User: A phenylalanine on the first strand of mouse parkin's ubiquitin-like domain lies in the middle of the site this antibody Fv covers. How does the antibody fit around it?

Target: MIVFVRFNSSYGFPVEVDSDTSILQLKEVVAKRQGVPADQLRVIFAGKELPNHLTVQNCDLEQQSIVHIVQRPRRR

Starting Fv: VH: QVQLQQSGPRLVRPSQTLSLTCAISGDSINKKYREWSWIRQSPSRGLEWLGRTFYFKTWLNYYAVSVKSRITVNPDTSRNQFTLQLNSVTPEDTALYYCARRPNGEGFPAHFEYWGQGTLVTVSS VL: QSALTQPASVSGSPGQSITISCTGTSSDVGGYLGVSWYQQHPDKAPKVLLYDDSKRPSGVSSRFSGSKSGNTASLTISGLQAEDQADYHCSSDANFLTWVFGGGTKLTVL

The predicted pose of the binder on its target:
Amino acid sequence: MIVFVRFNSSYGFPVEVDSDTSILQLKEVVAKRQGVPADQLRVIFAGKELPNHLTVQNCDLEQQSIVHIVQRPRRR
Amino acid sequence: QVQLQQSGPRLVRPSQTLSLTCAISGDSINKKYREWSWIRQSPSRGLEWLGRTFYFKTWLNYYAVSVKSRITVNPDTSRNQFTLQLNSVTPEDTALYYCARRPNGEGFPAHFEYWGQGTLVTVSS
Amino acid sequence: QSALTQPASVSGSPGQSITISCTGTSSDVGGYLGVSWYQQHPDKAPKVLLYDDSKRPSGVSSRFSGSKSGNTASLTISGLQAEDQADYHCSSDANFLTWVFGGGTKLTVL
């Protein structure tokens, strides 16, 4: 299925995912694309942050769903 | 240079189907990160976005809630064009219809940069 | 209902500056995506003047400028010319998948 990822609010891009794709795997795709660490990314859908272990099937993502990804530096 | 050329009938009877075509030159309909939209304009409602088709690995269609039950946007890669089909029209569908392209991808601004010339469609008996 | 609010008309004299407002909500104009502005002369298709609130495409005069504060975007036309007499439309992406337009503003150059 295709979902849209919004990063830096002025645009979004399509990403292909499967029903068993995890939120962590989605973060890794976006992290590689944006040149940022995956552990600094937070995935927001329907006003809620999605934890890394959930899959597309488990978090009600559908064809053309929009997810927001924000970058937050780790606390180190 | 990208150009969008519209064609289709200007008079449609109530309850019939409105069909319009948008032919593309200077671009290809199935290139990534391009949204192909239909927008209409009337004195009472102004500009109204109706829907689009978008290619990314497959064709992705999305429609405005107000017309979702009646609209279809169909790409045709062999003719490098896309069509609007609006079913069960009423006089309230009388408008100037435009096709338009916008980018939909990373690093591209989200605005309608190319427009067709417009087709005035009258729905009356 | 999802239309953005613009004044129905504005007027100005040659050489003056005028401003056209576009008011929406925190979910569109005040949201994450930028506002675009379109100029439309009679019997012509709209033409983009500004995108991302204030950016000009190549070939658009610097007399056109834009800004946004809260849920209100503004288009300013400086050094008004007779050719600026047209309809002006704002638009915003409500959720990336759908688009909303303002009701349009008719600019008259006196």

Reply: All the structures and binding effects here are predicted by computation, and none is measured. H: and L: mark the heavy and light chains, target residues have no prefix, and numbering runs sequentially along each chain.

That phenylalanine, F4, is surrounded by H:F54, L:F96 and L:L97. Nearby, H:F56 covers I2, P14 and V15. Salt bridges join H:K57 to E16, H:E106 to R33 and L:D93 to R6.

User: The first trial pairs H:L60→F with H:G107→V. The CDR-H2 leucine rests against I2 and Q64, while the CDR-H3 glycine has no lasting contact. What happens?

Reply: Predicted affinity falls sharply, so the starting design stays. No reliable pose emerges to explain the loss or assign it to either mutation.

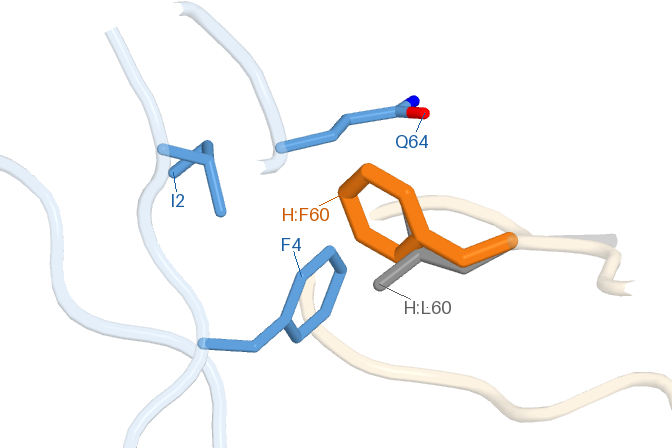
H:L60→F near I2, F4 and Q64, with the old binder overlaid on the new pose, the old side chain gray, the new one orange and target residues blue. Throughout, dashed lines are the polar contacts of just the one model drawn; only those that persist from model to model count as bonds in the text.

User: What about H:R102→N, H:E106→N and H:G107→I, all in CDR-H3? Only the glutamate has steady partners, Y11 and R33.

Reply: This variant is predicted to bind far worse and is dropped. It gives up the charge behind the R33 salt bridge, but its placement is too uncertain to reveal a cause.

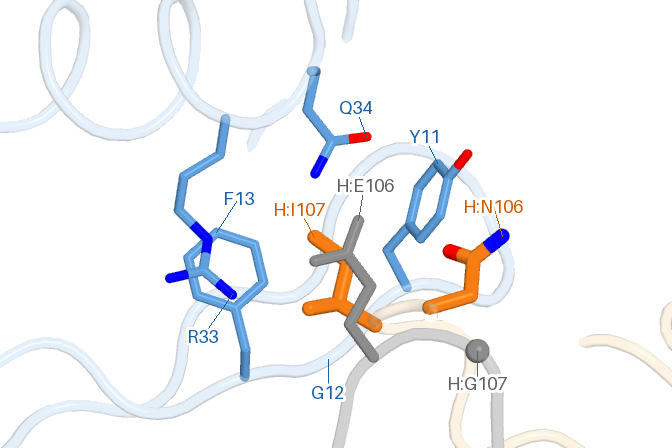
H:G107→I and H:E106→N beside Y11, G12, F13 and R33.

User: Suppose H:L60→F comes with H:K32→E and H:E106→D. The CDR-H1 lysine has no regular partner, the leucine meets I2 and Q64, and the glutamate meets Y11 and R33.

Reply: Predicted affinity is about the same, and nothing is kept. H:F60 adds Q63 to the leucine's contacts, and H:D106 preserves the salt bridge. Position 60 can evidently hold a ring, at least in this company.

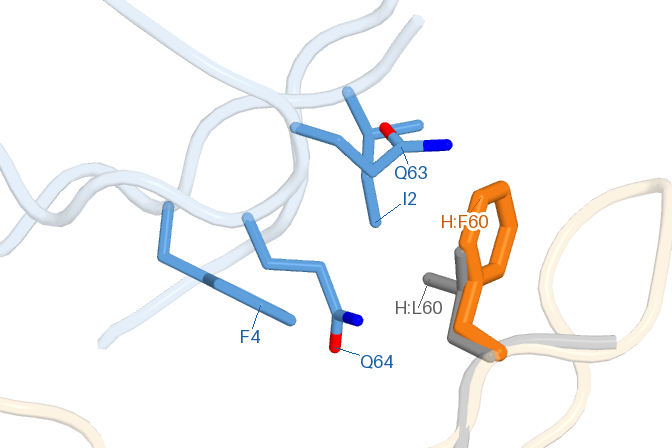
H:L60→F among I2, F4, Q63 and Q64.

User: And H:E106→D with L:N95→D and L:L97→F? In CDR-L3, the asparagine grazes R6 and I66, and the leucine lies against F4 and I66.

Reply: Again predicted binding hardly changes, so the start stands. The pose shifts, neither aspartate holds a contact, and L:F97 covers the same residues as the leucine. The R33 salt bridge appears dispensable here.

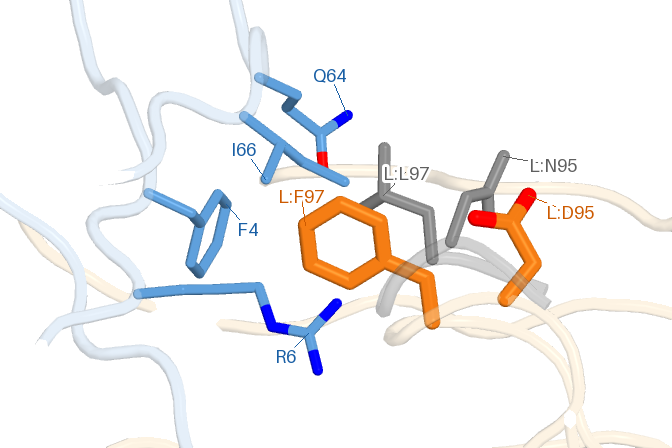
L:L97→F and L:N95→D near F4, R6, Q64 and I66.

User: What if H:E106→N neutralizes that partner of R33, while L:N95→L replaces the asparagine skimming R6 and I66?

Reply: The pair is predicted to bind about as well as the start and is not adopted. In a shifted pose, H:N106 hydrogen-bonds to R33 and pairs backbones with G12, while L:L95 reaches H68. Contacts lost at Q64 and I66 may offset these gains.

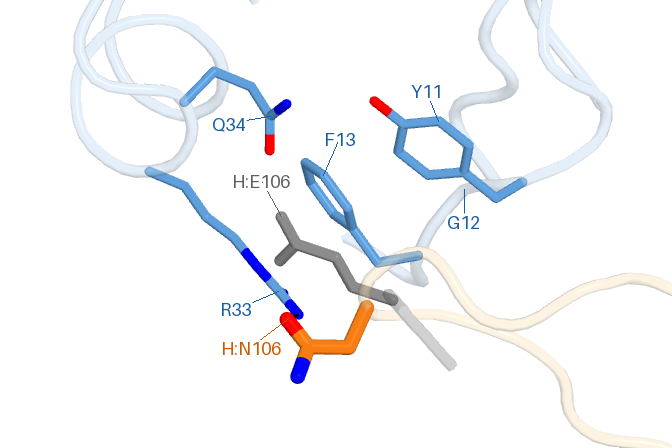
H:E106→N beside Y11, G12 and R33.

User: Next, H:E106→Q and H:G107→W replace the glutamate at Y11 and R33 and its unengaged neighbour. How do they fare?

Reply: Predicted affinity rises, making this the best design so far. H:Q106 forms a backbone hydrogen bond with G12, and H:F108 forms another with S10 while leaning on Y11. The tryptophan only brushes S10 and Y11 in this model, so the gain may come from how the loop's backbone settles.

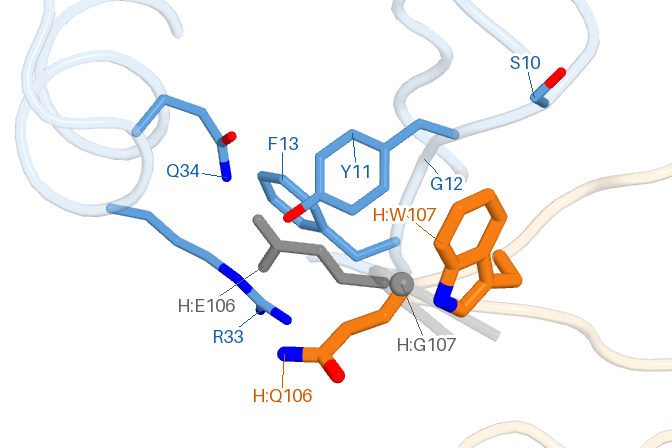
H:E106→Q and H:G107→W near S10, Y11, G12 and R33.

User: From there, what do H:F108→I and L:W99→P do? The phenylalanine touches F4, R6 and S10 through G12, with that backbone bond to S10. The tryptophan has no stable target contact.

Reply: The variant is predicted to bind much more weakly and is discarded. There is no dependable pose. Proline in place of a large aromatic might disturb CDR-L3 or its packing with the heavy chain, though neither mutation is tested alone.

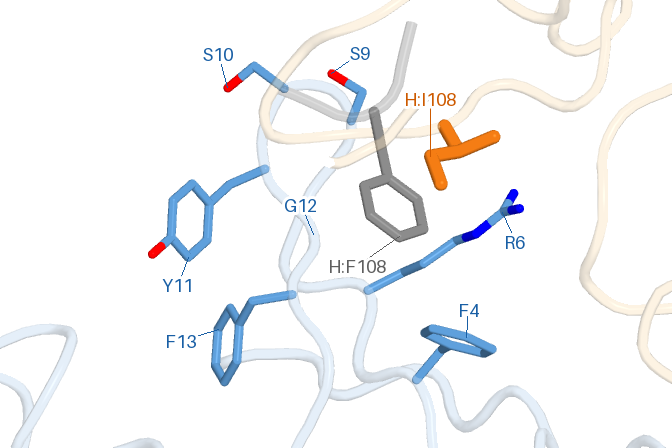
H:F108→I with F4, R6, S10, Y11 and G12.

User: Consider H:K32→E, H:E35→Q, H:R102→N and H:P109→E. The proline grazes S9 and S10, and the others have no consistent contact.

Reply: Together they are predicted to bind more tightly, and all are carried forward. None of the new residues steadily touches the target. L:N95 settles against I66, while H:F108 loses its S10 bond and Y11 packing. These contacts don't explain the gain, which might reflect loop shape or the more negative charge.

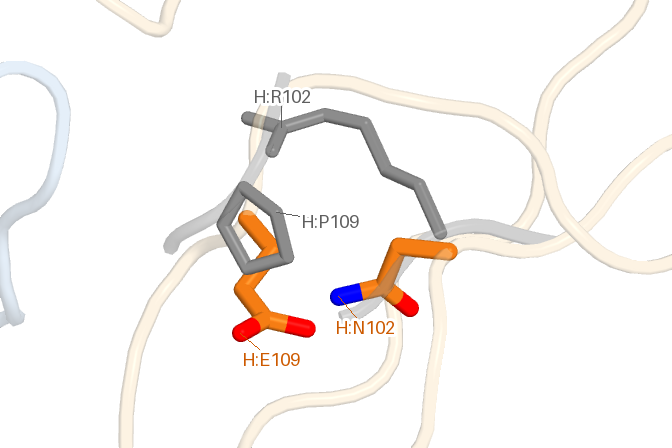
H:P109→E and H:R102→N, with the old binder overlaid on the new pose and no target residue close enough to draw.

User: Now come H:W107→G, H:F108→I and L:L97→H. At this point the tryptophan covers Y11 through F13 and Q34. The phenylalanine touches F4 and G12 through P14, bonding to G12's backbone, and the leucine meets F4 and I66.

Reply: This combination is predicted to bind better and becomes the best design so far. H:I108 retains F4 and the G12 bond. L:H97 stays on I66 and hydrogen-bonds to Q64's backbone. H:Y33 also bonds to R33, and H:A110 pairs backbones with S10. The added hydrogen bonds plausibly outweigh the lost aromatic packing.

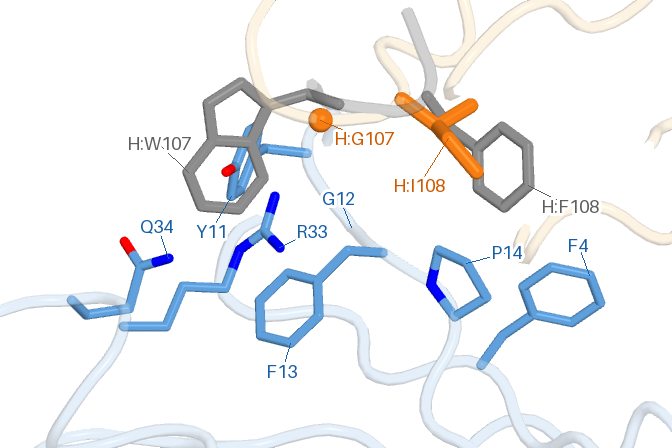
H:F108→I and H:W107→G near F4, Y11, G12 and F13.

User: How about H:G107→E, H:A110→P, L:L33→D and L:N95→D? The alanine holds that S10 bond. The rest make glancing contacts: the glycine with Y11, G12 and R33, the leucine with R6 and S9, the asparagine with R6 and I66.

Reply: Predicted affinity falls, and the set is rejected. L:D33 gains a backbone bond with S9, but the bonds from position 110 to S10 and from H:I108 to G12 disappear. None of the new acids forms a salt bridge, so they may shed water for little return.

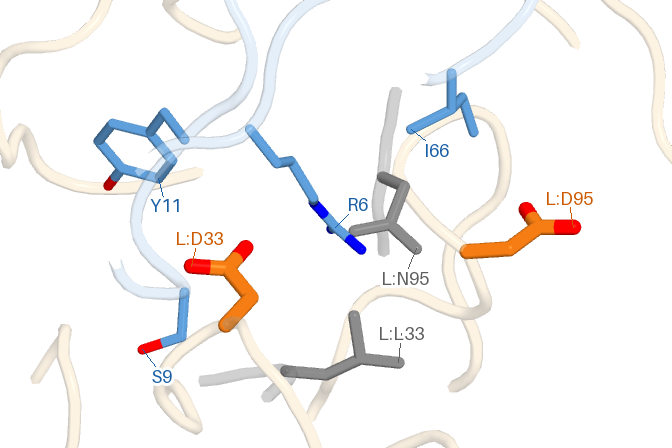
L:L33→D and L:N95→D near R6, S9, Y11 and I66, with the old binder overlaid on the new pose.

User: What follows from L:F96→K and L:H97→M? The phenylalanine sits against F4, G12 and I66, and the histidine engages Q64 and I66.

Reply: The result is predicted to bind worse, so neither is kept. L:K96 turns to Q64 and a salt bridge with E62, while L:M97 contacts F4 and I66 without the histidine's hydrogen bond. An exposed salt bridge probably cannot repay the loss of a ring from this hydrophobic patch.

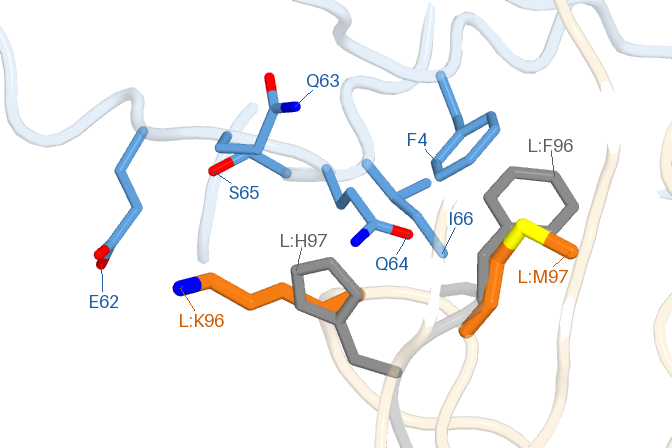
L:F96→K and L:H97→M near F4, E62, Q64 and I66, with the old binder superimposed.

User: Take H:I108→L with H:A110→P. The isoleucine touches F4 and bonds to G12, and the alanine bonds to S10.

Reply: Predicted affinity holds level, leaving the best design so far in place. The pose shifts, but leucine does what isoleucine did. Proline has no amide hydrogen to donate and instead nestles against S10 and Y11, which may compensate.

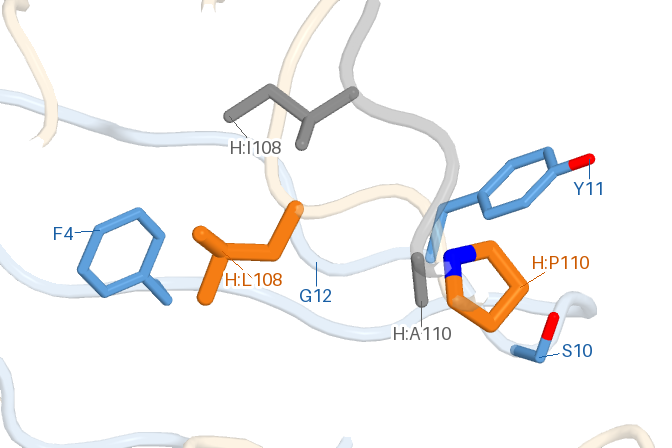
H:I108→L and H:A110→P near F4, S10, Y11 and G12, with the old binder superimposed.

User: And H:G107→I with L:H97→I? The glycine skims Y11, G12 and R33, and the histidine holds Q64 and I66.

Reply: There is no clear change in predicted binding, and both are left behind. H:I107 lies against Y11, and L:I97 against F4 and I66. The extra packing seems to balance lost hydrogen bonds to Q64, R33, S9 and S10.

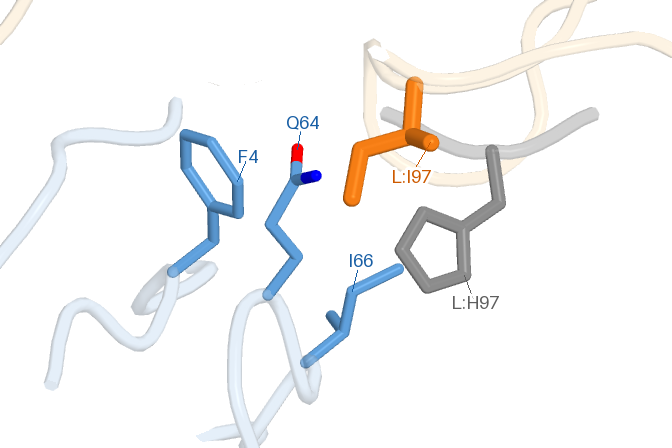
L:H97→I beside F4, Q64 and I66.

User: What of H:R52→Y, H:Q106→D, H:E109→L and L:L33→Q? Here the arginine hydrogen-bonds to Q64, the glutamine's backbone to R33 and the glutamate to S10. The leucine brushes R6 and S9.

Reply: Predicted affinity probably falls, so these are set aside. H:D106 adds a bond to Y11, H:L109 rests on S10 and Y11, and L:Q33 remains peripheral. H:Y52 merely grazes F4, and Q64 loses its contacts with positions 52, 60 and 61 of the heavy chain. That loosening is a plausible cause.

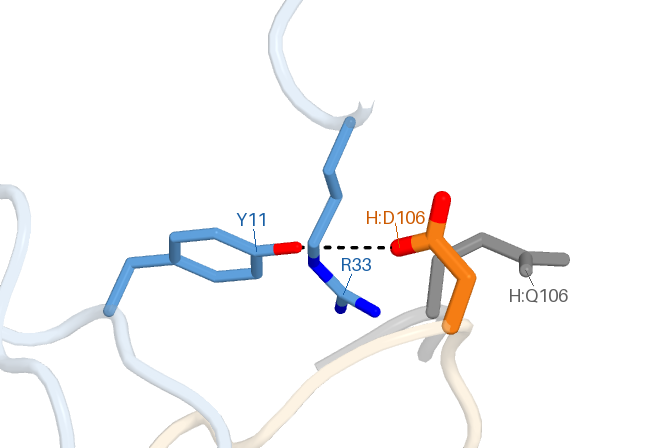
H:Q106→D with Y11 and R33.

User: Suppose H:Q106→D comes with H:T58→Q instead. The glutamine has its backbone bond to R33, and the CDR-H2 threonine has no steady partner.

Reply: This pair is predicted to bind more tightly, and both are kept. H:Q58 hydrogen-bonds to Q63, probably thanks to its longer reach. H:D106 bonds to Y11 while retaining R33, and H:E109 also settles against Y11. Either mutation could contribute, and this time the Q64 contacts survive.

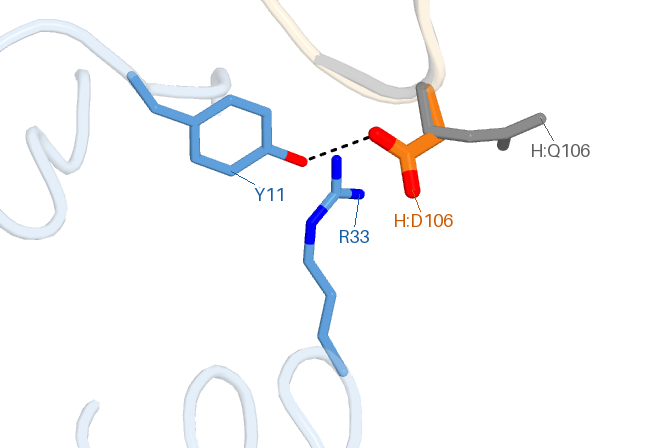
H:Q106→D beside Y11 and R33.

User: How do H:G107→S and L:Y32→N compare? The glycine lightly touches Y11, G12 and R33, and the CDR-L1 tyrosine covers I44 and H68.

Reply: They are predicted to bind more weakly, with some doubt, and are not retained. H:S107 meets Y11 and L:N32 bonds to S9 through its backbone. Uncovering I44 and H68 may be the cost, along with lost hydrogen bonds to S10, Y11 and R33.

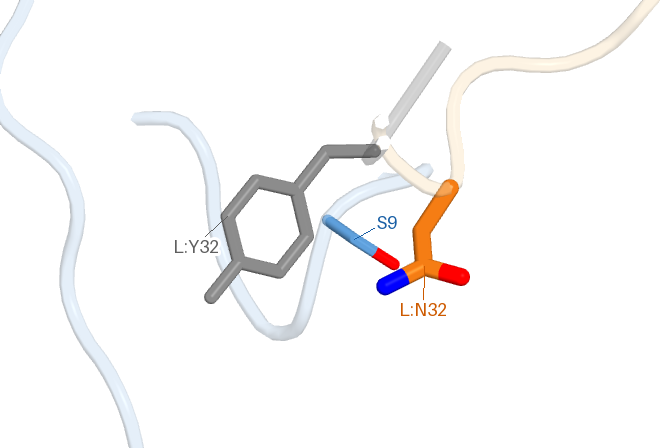
L:Y32→N near S9, with the old binder overlaid on the new pose.

User: What about H:N61→H and L:D52→Y? The asparagine's backbone bonds to Q64, while the CDR-L2 aspartate bonds to S9 and touches S10.

Reply: Predicted affinity is essentially unchanged, so neither is adopted. H:H61 keeps the Q64 bond, as suits a backbone contact. L:Y52 keeps S10 but loses S9. The pose shifts, and added CDR-H2 packing on F4, Q63 and Q64 may make up the difference.

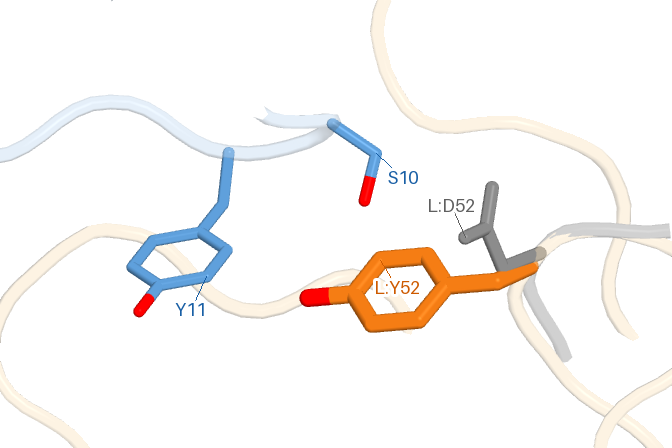
L:D52→Y near S10 and Y11, with the old binder superimposed.

User: Which design is best overall?

Reply: It carries H:K32→E, H:E35→Q, H:T58→Q, H:R102→N, H:E106→D, H:F108→I, H:P109→E and L:L97→H. It is predicted to bind far better than the start, with moderate confidence in the modelled interface.

Final Fv: VH: QVQLQQSGPRLVRPSQTLSLTCAISGDSINKEYRQWSWIRQSPSRGLEWLGRTFYFKQWLNYYAVSVKSRITVNPDTSRNQFTLQLNSVTPEDTALYYCARNPNGDGIEAHFEYWGQGTLVTVSS VL: QSALTQPASVSGSPGQSITISCTGTSSDVGGYLGVSWYQQHPDKAPKVLLYDDSKRPSGVSSRFSGSKSGNTASLTISGLQAEDQADYHCSSDANFHTWVFGGGTKLTVL

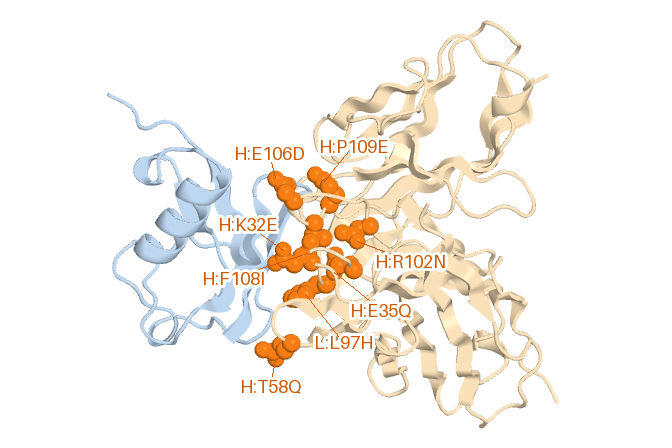
The whole final complex, with the target pale blue, the binder pale orange and side chains that differ from the start as orange spheres.

User: So what does this target want from a binder?

Reply: The predictions favor aromatic cover over the strands: H:F54 and L:F96 around F4, H:F56 over I2 and P14, and L:Y32 on I44 and H68. The two heavy-chain rings are never varied, so their case rests on contacts alone.

Around that patch they favor hydrogen bonds: H:R52 and L:H97 to Q64, H:Q58 to Q63, and H:D106 and H:E109 to Y11 and S10. CDR-H3 also pairs its backbone with G12 and S10 through H:I108 and H:A110, and a branched hydrophobic side chain suffices at 108.

They disfavor combinations that swap the light-chain rings for polar residues, loosen the hold on Q64, add several unpartnered acids at the interface or put proline at L:W99. Because the mutations come in groups, each preference is an inference that may depend on the surrounding sequence.